An antibody Fv against a helix-and-loop surface of ribonuclease VapC

The surface covered by the antibody comprised two neighbouring features of the bacterial ribonuclease VapC: a short loop of prolines and basic residues, and a largely hydrophobic helical patch that included an aspartate. All structures and binding outcomes described here came from computational prediction, not experiment.

Target sequence: MFVLDTNVISETFKPRPDAGVATWMDSSLATRSYVTAMTKAELLVGLANMPDGKRKAALGSVIGAFFTTWLKTPVLAFGDREAEAYAEIVSKRRFLGRPIREFDAQIASVARSRGFAVVTRNVADFSDCGINIVNPWEGA

Starting Fv: VH: QVQLVQSGAEVKKPGASVKVSCKAFGYTFTSRPIHWVRQAPGQGLEWVGWIKPGNGDTRYAQKFQGRVTMTRDTSISTAYMELSRLRSDDTAVYYCARMTRGFVDPSASWGQGTMVTVSS VL: DIQMTQSPSSVSASVGDRVTIACQASQYISIDLNWYQQRPGKAPQLLIYKAFRYGSGVPSRFSGSGSGTDFTLTINSLQPEDFATYYCQQDNSYPYTFGGGTKLEIK

Co-folded model of the target and the binder:
Amino acid sequence: MFVLDTNVISETFKPRPDAGVATWMDSSLATRSYVTAMTKAELLVGLANMPDGKRKAALGSVIGAFFTTWLKTPVLAFGDREAEAYAEIVSKRRFLGRPIREFDAQIASVARSRGFAVVTRNVADFSDCGINIVNPWEGA
Amino acid sequence: QVQLVQSGAEVKKPGASVKVSCKAFGYTFTSRPIHWVRQAPGQGLEWVGWIKPGNGDTRYAQKFQGRVTMTRDTSISTAYMELSRLRSDDTAVYYCARMTRGFVDPSASWGQGTMVTVSS
Amino acid sequence: DIQMTQSPSSVSASVGDRVTIACQASQYISIDLNWYQQRPGKAPQLLIYKAFRYGSGVPSRFSGSGSGTDFTLTINSLQPEDFATYYCQQDNSYPYTFGGGTKLEIK
Repeated sequence: MFVLDTNVISETFKPRPDAGVATWMDSSLATRSYVTAMTKAELLVGLANMPDGKRKAALGSVIGAFFTTWLKTPVLAFGDREAEAYAEIVSKRRFLGRPIREFDAQIASVARSRGFAVVTRNVADFSDCGINIVNPWEGA
Repeated sequence: QVQLVQSGAEVKKPGASVKVSCKAFGYTFTSRPIHWVRQAPGQGLEWVGWIKPGNGDTRYAQKFQGRVTMTRDTSISTAYMELSRLRSDDTAVYYCARMTRGFVDPSASWGQGTMVTVSS
Repeated sequence: DIQMTQSPSSVSASVGDRVTIACQASQYISIDLNWYQQRPGKAPQLLIYKAFRYGSGVPSRFSGSGSGTDFTLTINSLQPEDFATYYCQQDNSYPYTFGGGTKLEIK
């Protein structure tokens, strides 16, 4: 099972996405992939910050198609279940001198509490979080 | 490399049947539907239907329902389209195609086409 | 069935010109629109899928845009190999349907 980071999903919105990302997202692994509410919020904020016009409308349709048609799994919340993992992740990263961004810590805690891997371009953002990391830009 | 190779041209009389084959290379045959699309001389494209090679499920455009049968043989990675009770307006090039699937997959492949001529 | 209306039906243009082809769906199809190029005597080839994404090996001078019911294909700086017939096609719902085509001819 997998949790998709924002940069993976955003790559699929490009006219010519990375071939490794495209292959991964269209594979059977994608049926076992989840998105967090934090990632959905980031995508929607990005859309909301665009000027009104054809470009914003097109991106809204693409985001809509992703969540209503492609994504087969429920959006995962950050809740009470994730709180202990979150505290452990944030504390460890701070102790190591490599503080983790709040949204990344929430994504990592959702993945860790479920035993899921995180799919991302930025492997270092999720290092030392007690989770397996997959980078579809570079393969295994 | 993905390749779809179709059977040769056919000439048939009205009322006969035709069976066109489409052999697939370079991918797992059962992983994607095979679509059939036809084009009458000088005309546009018309979707006939598809078959899912893994389980044999089919869907036909209503215009062809009752006259078209799509089958496959997974042991030789080959799909078939049979059209019965042929009429002169069935004269067309018949293509098999592997169309895009999923959200990001750019892959699509078309066979070379099979000309079916129906004349008395 | 979703009807796909293409315009114009034909256009004459010169190498280096910019051409825009329109496609309209009879009902909402999100971004589920594909563009094909067909050269005389050849099978169709995918240019654009999901309204804006490039098919394999498709040059950047092609671009797709639109969502909902109104879509466009734009060809910038026409090349000799671009003189062909272009079809839009929806894959939102069965039966899949094609536009009537736009024949692009050399002036």

Residues were numbered sequentially along each chain. Initially, VH Phe103 and Val104 in CDR-H3 lay against the helices, while VL Phe52, Arg53 and Tyr54 in CDR-L2 followed target residues Thr12 to Arg16. Each variant was made from, and compared with, the best design so far, termed the baseline.

The variant combining VH Gly102→Arg, Val104→Ser and Pro106→Ser, modelled in complex with the target, was seemingly a stronger binder and became the baseline. Arg102 rested against target Trp70, whereas glycine had made no stable contact. Ser104 gave up valine's packing against target Thr12 and Asp26, but kept Ala22 and formed a backbone hydrogen bond to Asp26. Position 106 remained without a stable contact, and VH Phe103 exchanged target Phe13 and Phe66 for Ala22 and Met25. This comparison alone could not apportion the gain.

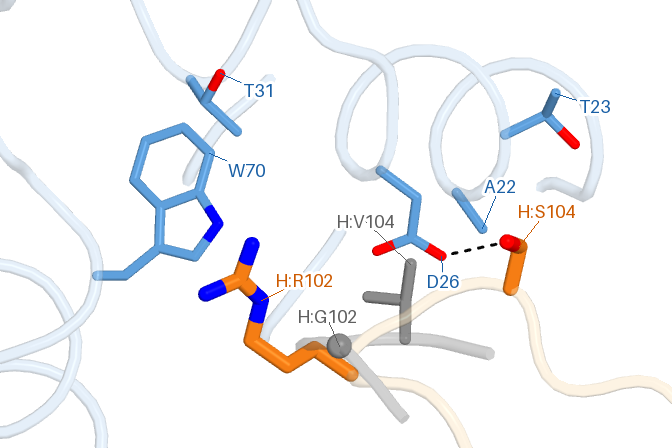
VH Val104→Ser and Gly102→Arg, with the old binder superimposed on the new pose, showing old side chains in gray, new ones in orange and target residues, including Ala22, Asp26 and Trp70, in blue. Here and below, any dashes link polar atoms that lie close in one sampled model; the text goes by what most predictions agree on, which may be fewer bonds.

VH Arg102→Gly yielded a binder predicted to grip the target less firmly. Glycine lost the contact with target Trp70 and only grazed Asp26. This reversal isolated a contribution from arginine, whose long, cationic side chain plausibly suited the aromatic indole.

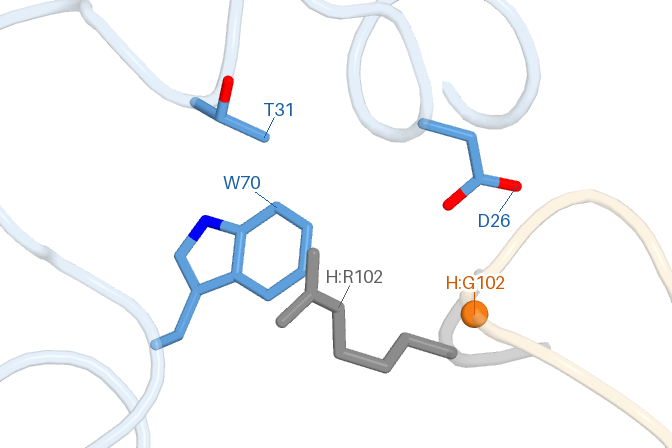
VH Arg102→Gly is shown beside target Asp26, Thr31 and Trp70.

When introduced into the baseline, VL Arg53→Asp severely impaired predicted binding. Arginine had hydrogen-bonded to the backbone of target Thr12, and the variant could not be placed reliably. A short carboxylate would presumably lack both the reach and the donor groups for that bond.

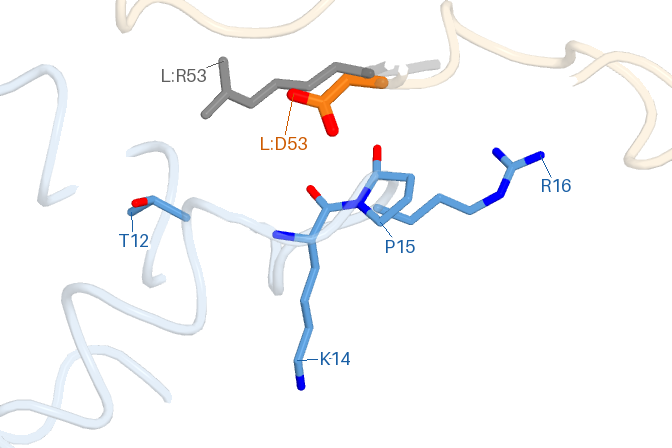
VL Arg53→Asp is overlaid on the baseline pose near target Thr12, Lys14, Pro15 and Arg16.

Variant VL Phe52→Val was predicted to be strongly affinity-lowering. The phenyl ring had bridged target Phe13, Lys14, Pro15 and Val62, where loop and helices met. No dependable pose emerged with valine, which was probably too small to span this junction.

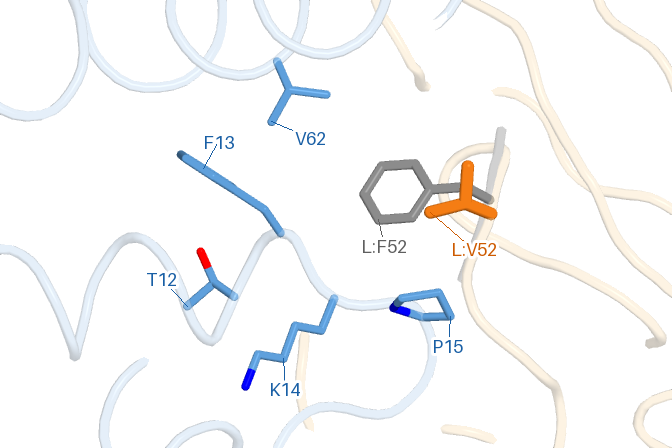
VL Phe52→Val is shown with target Phe13, Lys14, Pro15 and Val62.

Once VL Tyr28→His, Phe52→Tyr and Tyr54→Gly were introduced together, the Fv was expected to bind far more loosely, and its placement was uncertain. Tyr28 had only brushed target Ser61, whereas Phe52 had occupied the junction and Tyr54 had lain against target Pro15 and Arg16, pairing its backbone with that of Pro15. An added hydroxyl at 52 or a missing ring at 54 might have been costly, but the effects were inseparable.

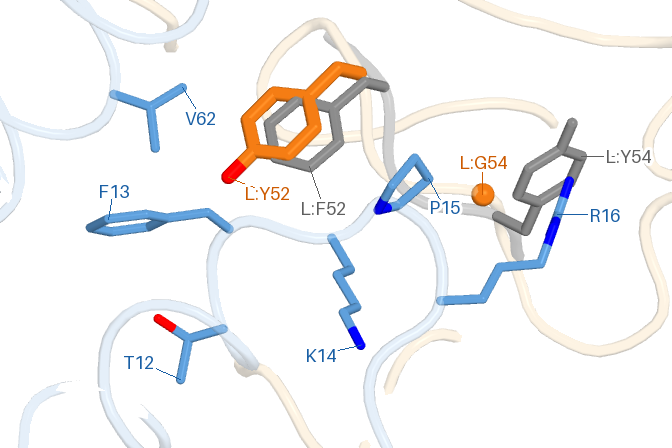
VL Phe52→Tyr and Tyr54→Gly are shown with target Thr12 to Arg16 and Val62.

When VL Arg53→Gly was applied, computed binding fell sharply. The side chain that had bonded to target Thr12 was absent, and no reliable complex was obtained. Since glycine is neutral, the earlier aspartate result probably reflected more than the arrival of a negative charge.

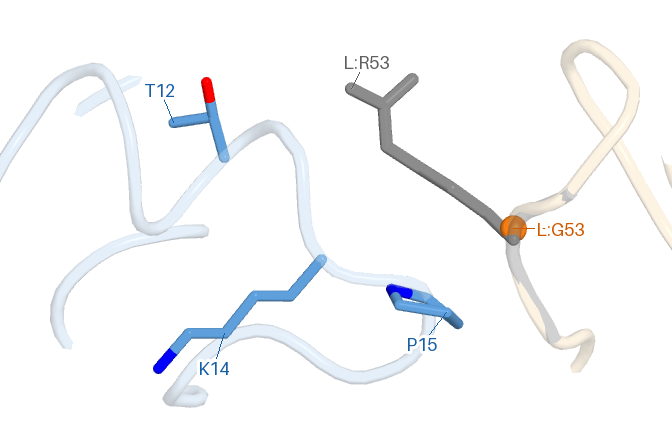
VL Arg53→Gly is overlaid on the baseline pose near target Thr12, Lys14 and Pro15.

The VL Phe52→Met variant, as modelled, was seemingly a weaker binder. Methionine retained target Phe13, Lys14 and Pro15 but lost Val62. The penalty was smaller than with valine, suggesting that a long, flexible hydrophobic chain could partly stand in for the ring.

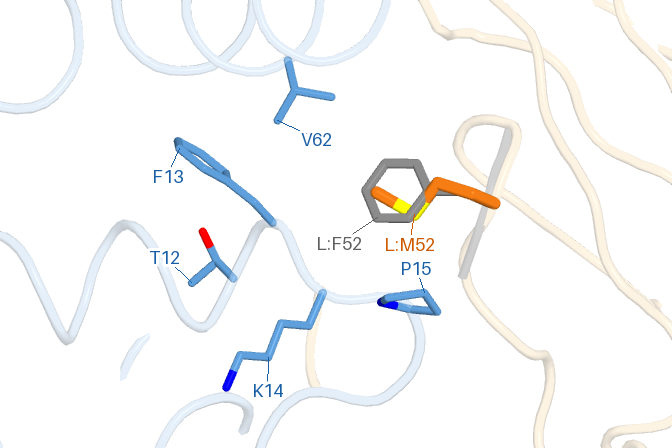
VL Phe52→Met is shown with target Phe13, Lys14, Pro15 and Val62.

VL Arg53→Met yielded a binder with a much weaker predicted grip. Methionine settled against target Pro17 instead of bonding to Thr12, and VH Phe103 lost contact with target Met25. Length alone was apparently insufficient; together with aspartate and glycine, this pointed to a need for arginine's hydrogen-bonding guanidinium group.

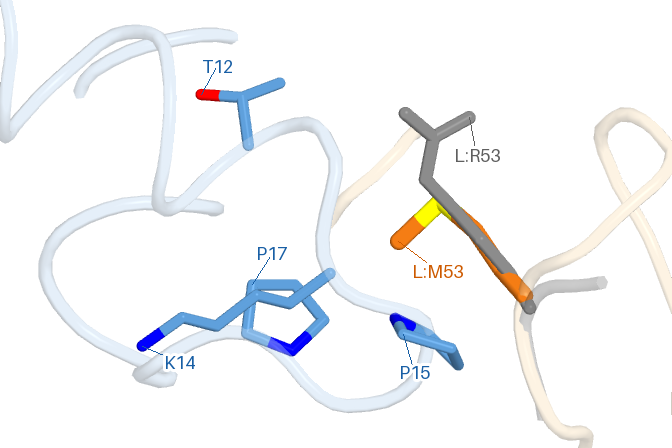
VL Arg53→Met is shown among target Thr12, Lys14, Pro15 and Pro17.

Introducing VH Thr100→Pro improved predicted binding, and the replacement was carried forward. Neither residue made a stable contact with the target, so contacts did not explain the gain. Proline may have restrained CDR-H3 in a favorable conformation.

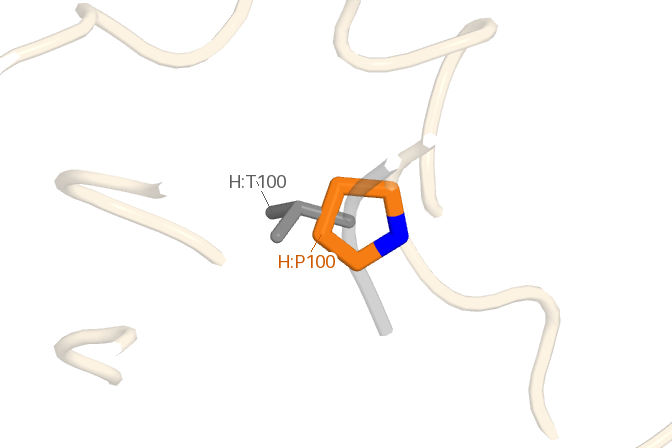
VH Thr100→Pro is shown with no target residue near enough to be drawn.

The combination of VH Arg101→His, VH Phe103→Ile and VL Phe52→Ile was computed to be strongly affinity-lowering. In the baseline, Arg101 lay against target Asp26 and bonded to its backbone; histidine did neither. Ile103 kept target Thr12, Ala22 and a backbone bond to Asp26, but lost the ring's packing against Met25, Asp26 and Trp70. Ile52 retained only target Pro15, and VH Arg102 also left target Trp70. Shrinking both aromatic residues probably contributed, although no replacement was isolated.

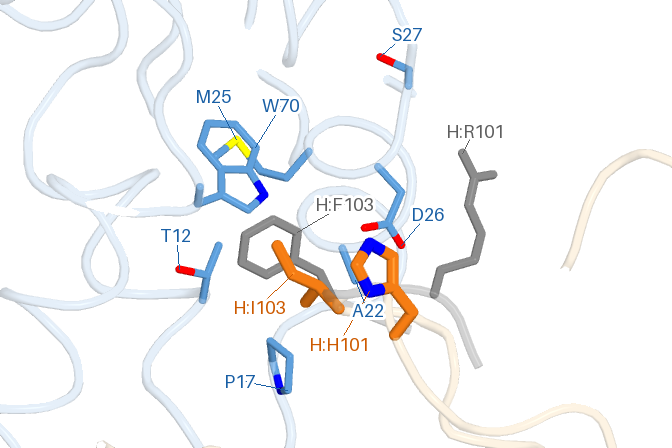
VH Phe103→Ile and Arg101→His are shown with target Thr12, Ala22, Met25, Asp26 and Trp70.

With VL Ile31→Leu in CDR-L1, the Fv was predicted to bind more tightly, and this became the baseline. Isoleucine had by then contacted only target Ala65, whereas leucine reached both Ala65 and Val62. VL Arg53 also gained a hydrogen bond to the backbone of target Lys14. Moving the side-chain branch outward apparently gave a better fit to this hydrophobic helix face.

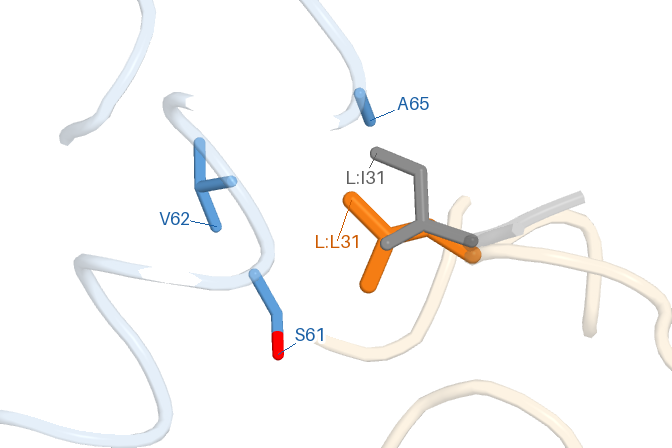
VL Ile31→Leu is shown beside target Ser61, Val62 and Ala65.

When VH Ser104→Arg, VL Arg53→Pro and VL Tyr54→Val were applied together, predicted binding dropped steeply, leaving no trustworthy pose. Ser104 had bonded to target Asp26 through both backbone and side chain, while the VL pair had held target Thr12 and Lys14 to Arg16. Earlier variants suggested that losing VL Arg53 could have sufficed, so the effect of arginine at VH 104 remained unknown.

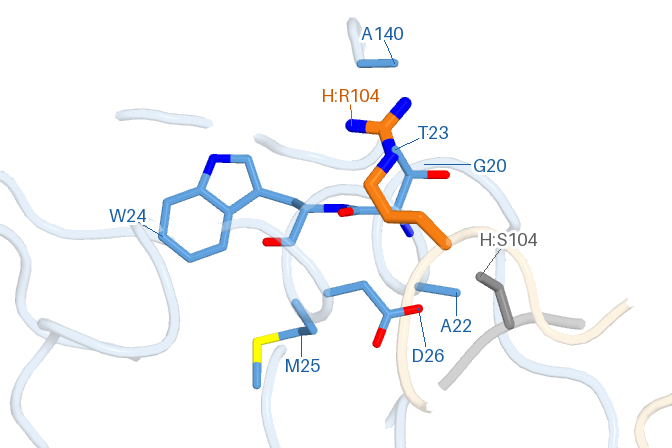
VH Ser104→Arg is overlaid on the baseline pose near target Ala22, Thr23 and Asp26.

The variant carrying VH Arg101→Gly, VL Ser30→Thr and VL Gly55→Ala appeared, in its modelled complex, to be a weaker binder. Gly101 merely skimmed target Asp26, losing arginine's hydrogen bond, and VH Ser104 lost its side-chain bond to the same residue. Both VL positions were marginal before and after, 30 near target Thr69 and 55 near Arg16. The VH replacement was therefore the likeliest cause, though it was not tested alone.

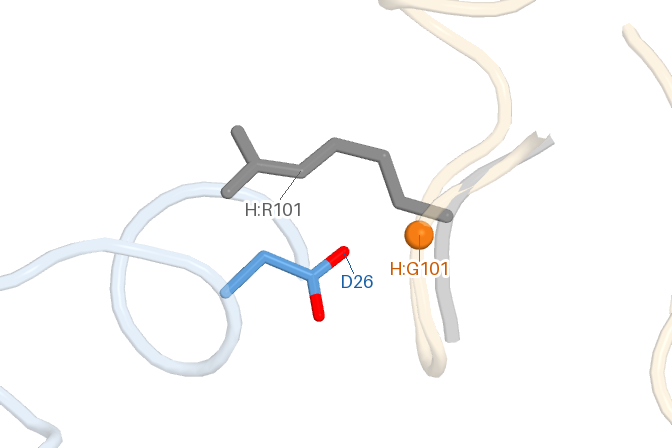
VH Arg101→Gly is shown beside target Asp26.

VH Phe103→Met yielded a binder expected to hold the target far less firmly. Methionine kept target Thr12, Ala22, Met25 and the backbone bond to Asp26, and added Pro17, but no longer packed against Trp70 or Asp26. VH Arg101 and Arg102 also lost their hydrogen bonds to target Asp26. The rigid ring thus seemed both to fill the helical patch and to position its neighbours.

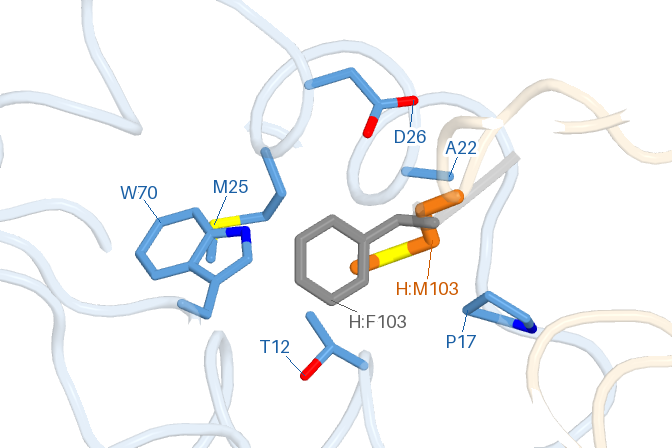
VH Phe103→Met is shown among target Thr12, Pro17, Ala22, Met25, Asp26 and Trp70.

When introduced into the baseline, VL Tyr54→Leu greatly impaired computed binding. Leucine preserved the backbone bond with target Pro15 and the packing against Pro15 and Arg16, so local contacts did not account for the loss. Elsewhere, VH Arg101 and Arg102 lost their bonds to target Asp26, hinting that the tyrosine helped to seat the whole Fv.

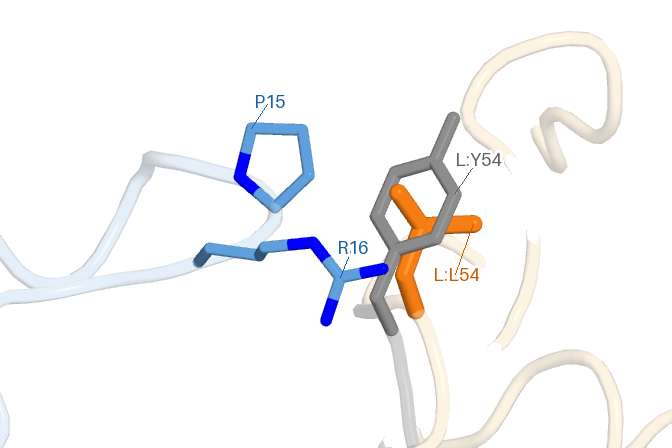
VL Tyr54→Leu is shown beside target Pro15 and Arg16.

The best design carried VH Thr100→Pro, Gly102→Arg, Val104→Ser and Pro106→Ser with VL Ile31→Leu. It was predicted to bind far better than the starting Fv, through a confidently modelled interface.

Final Fv: VH: QVQLVQSGAEVKKPGASVKVSCKAFGYTFTSRPIHWVRQAPGQGLEWVGWIKPGNGDTRYAQKFQGRVTMTRDTSISTAYMELSRLRSDDTAVYYCARMPRRFSDSSASWGQGTMVTVSS VL: DIQMTQSPSSVSASVGDRVTIACQASQYISLDLNWYQQRPGKAPQLLIYKAFRYGSGVPSRFSGSGSGTDFTLTINSLQPEDFATYYCQQDNSYPYTFGGGTKLEIK

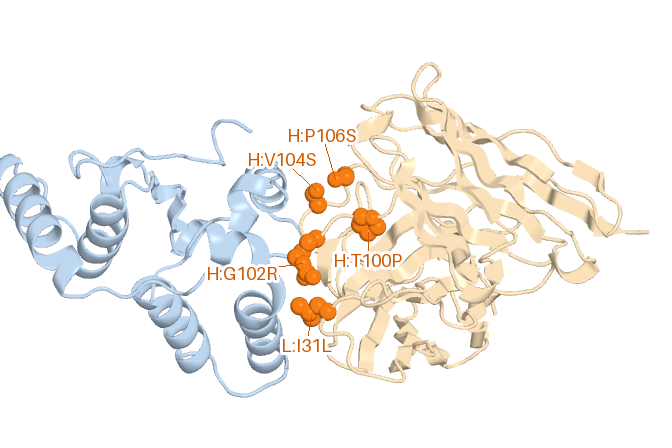
The final complex is shown with the target in pale blue, the binder in pale orange and side chains differing from the start as orange spheres.

Overall, the predictions favored two anchoring regions. On the helical patch, they preferred an aromatic ring at VH 103 and arginine at VH 102, both against target Trp70, within a segment from VH Arg101 to Ser104 that hydrogen-bonded to target Asp26, largely through its own backbone. Proline at VH 100 helped, apparently indirectly. Along the target loop, they preferred phenylalanine at VL 52 to reach across to target Val62, arginine at VL 53 to bond with the target backbone, and tyrosine at VL 54 against target Pro15 and Arg16. Leucine at VL 31 extended the hydrophobic contact, while VL framework residues Val58, Ser60 and Ser67 supplied hydrogen bonds whose importance went untested. The predictions disfavored removing the interface arginines or exchanging the anchoring rings for aliphatic side chains, even where most contacts survived.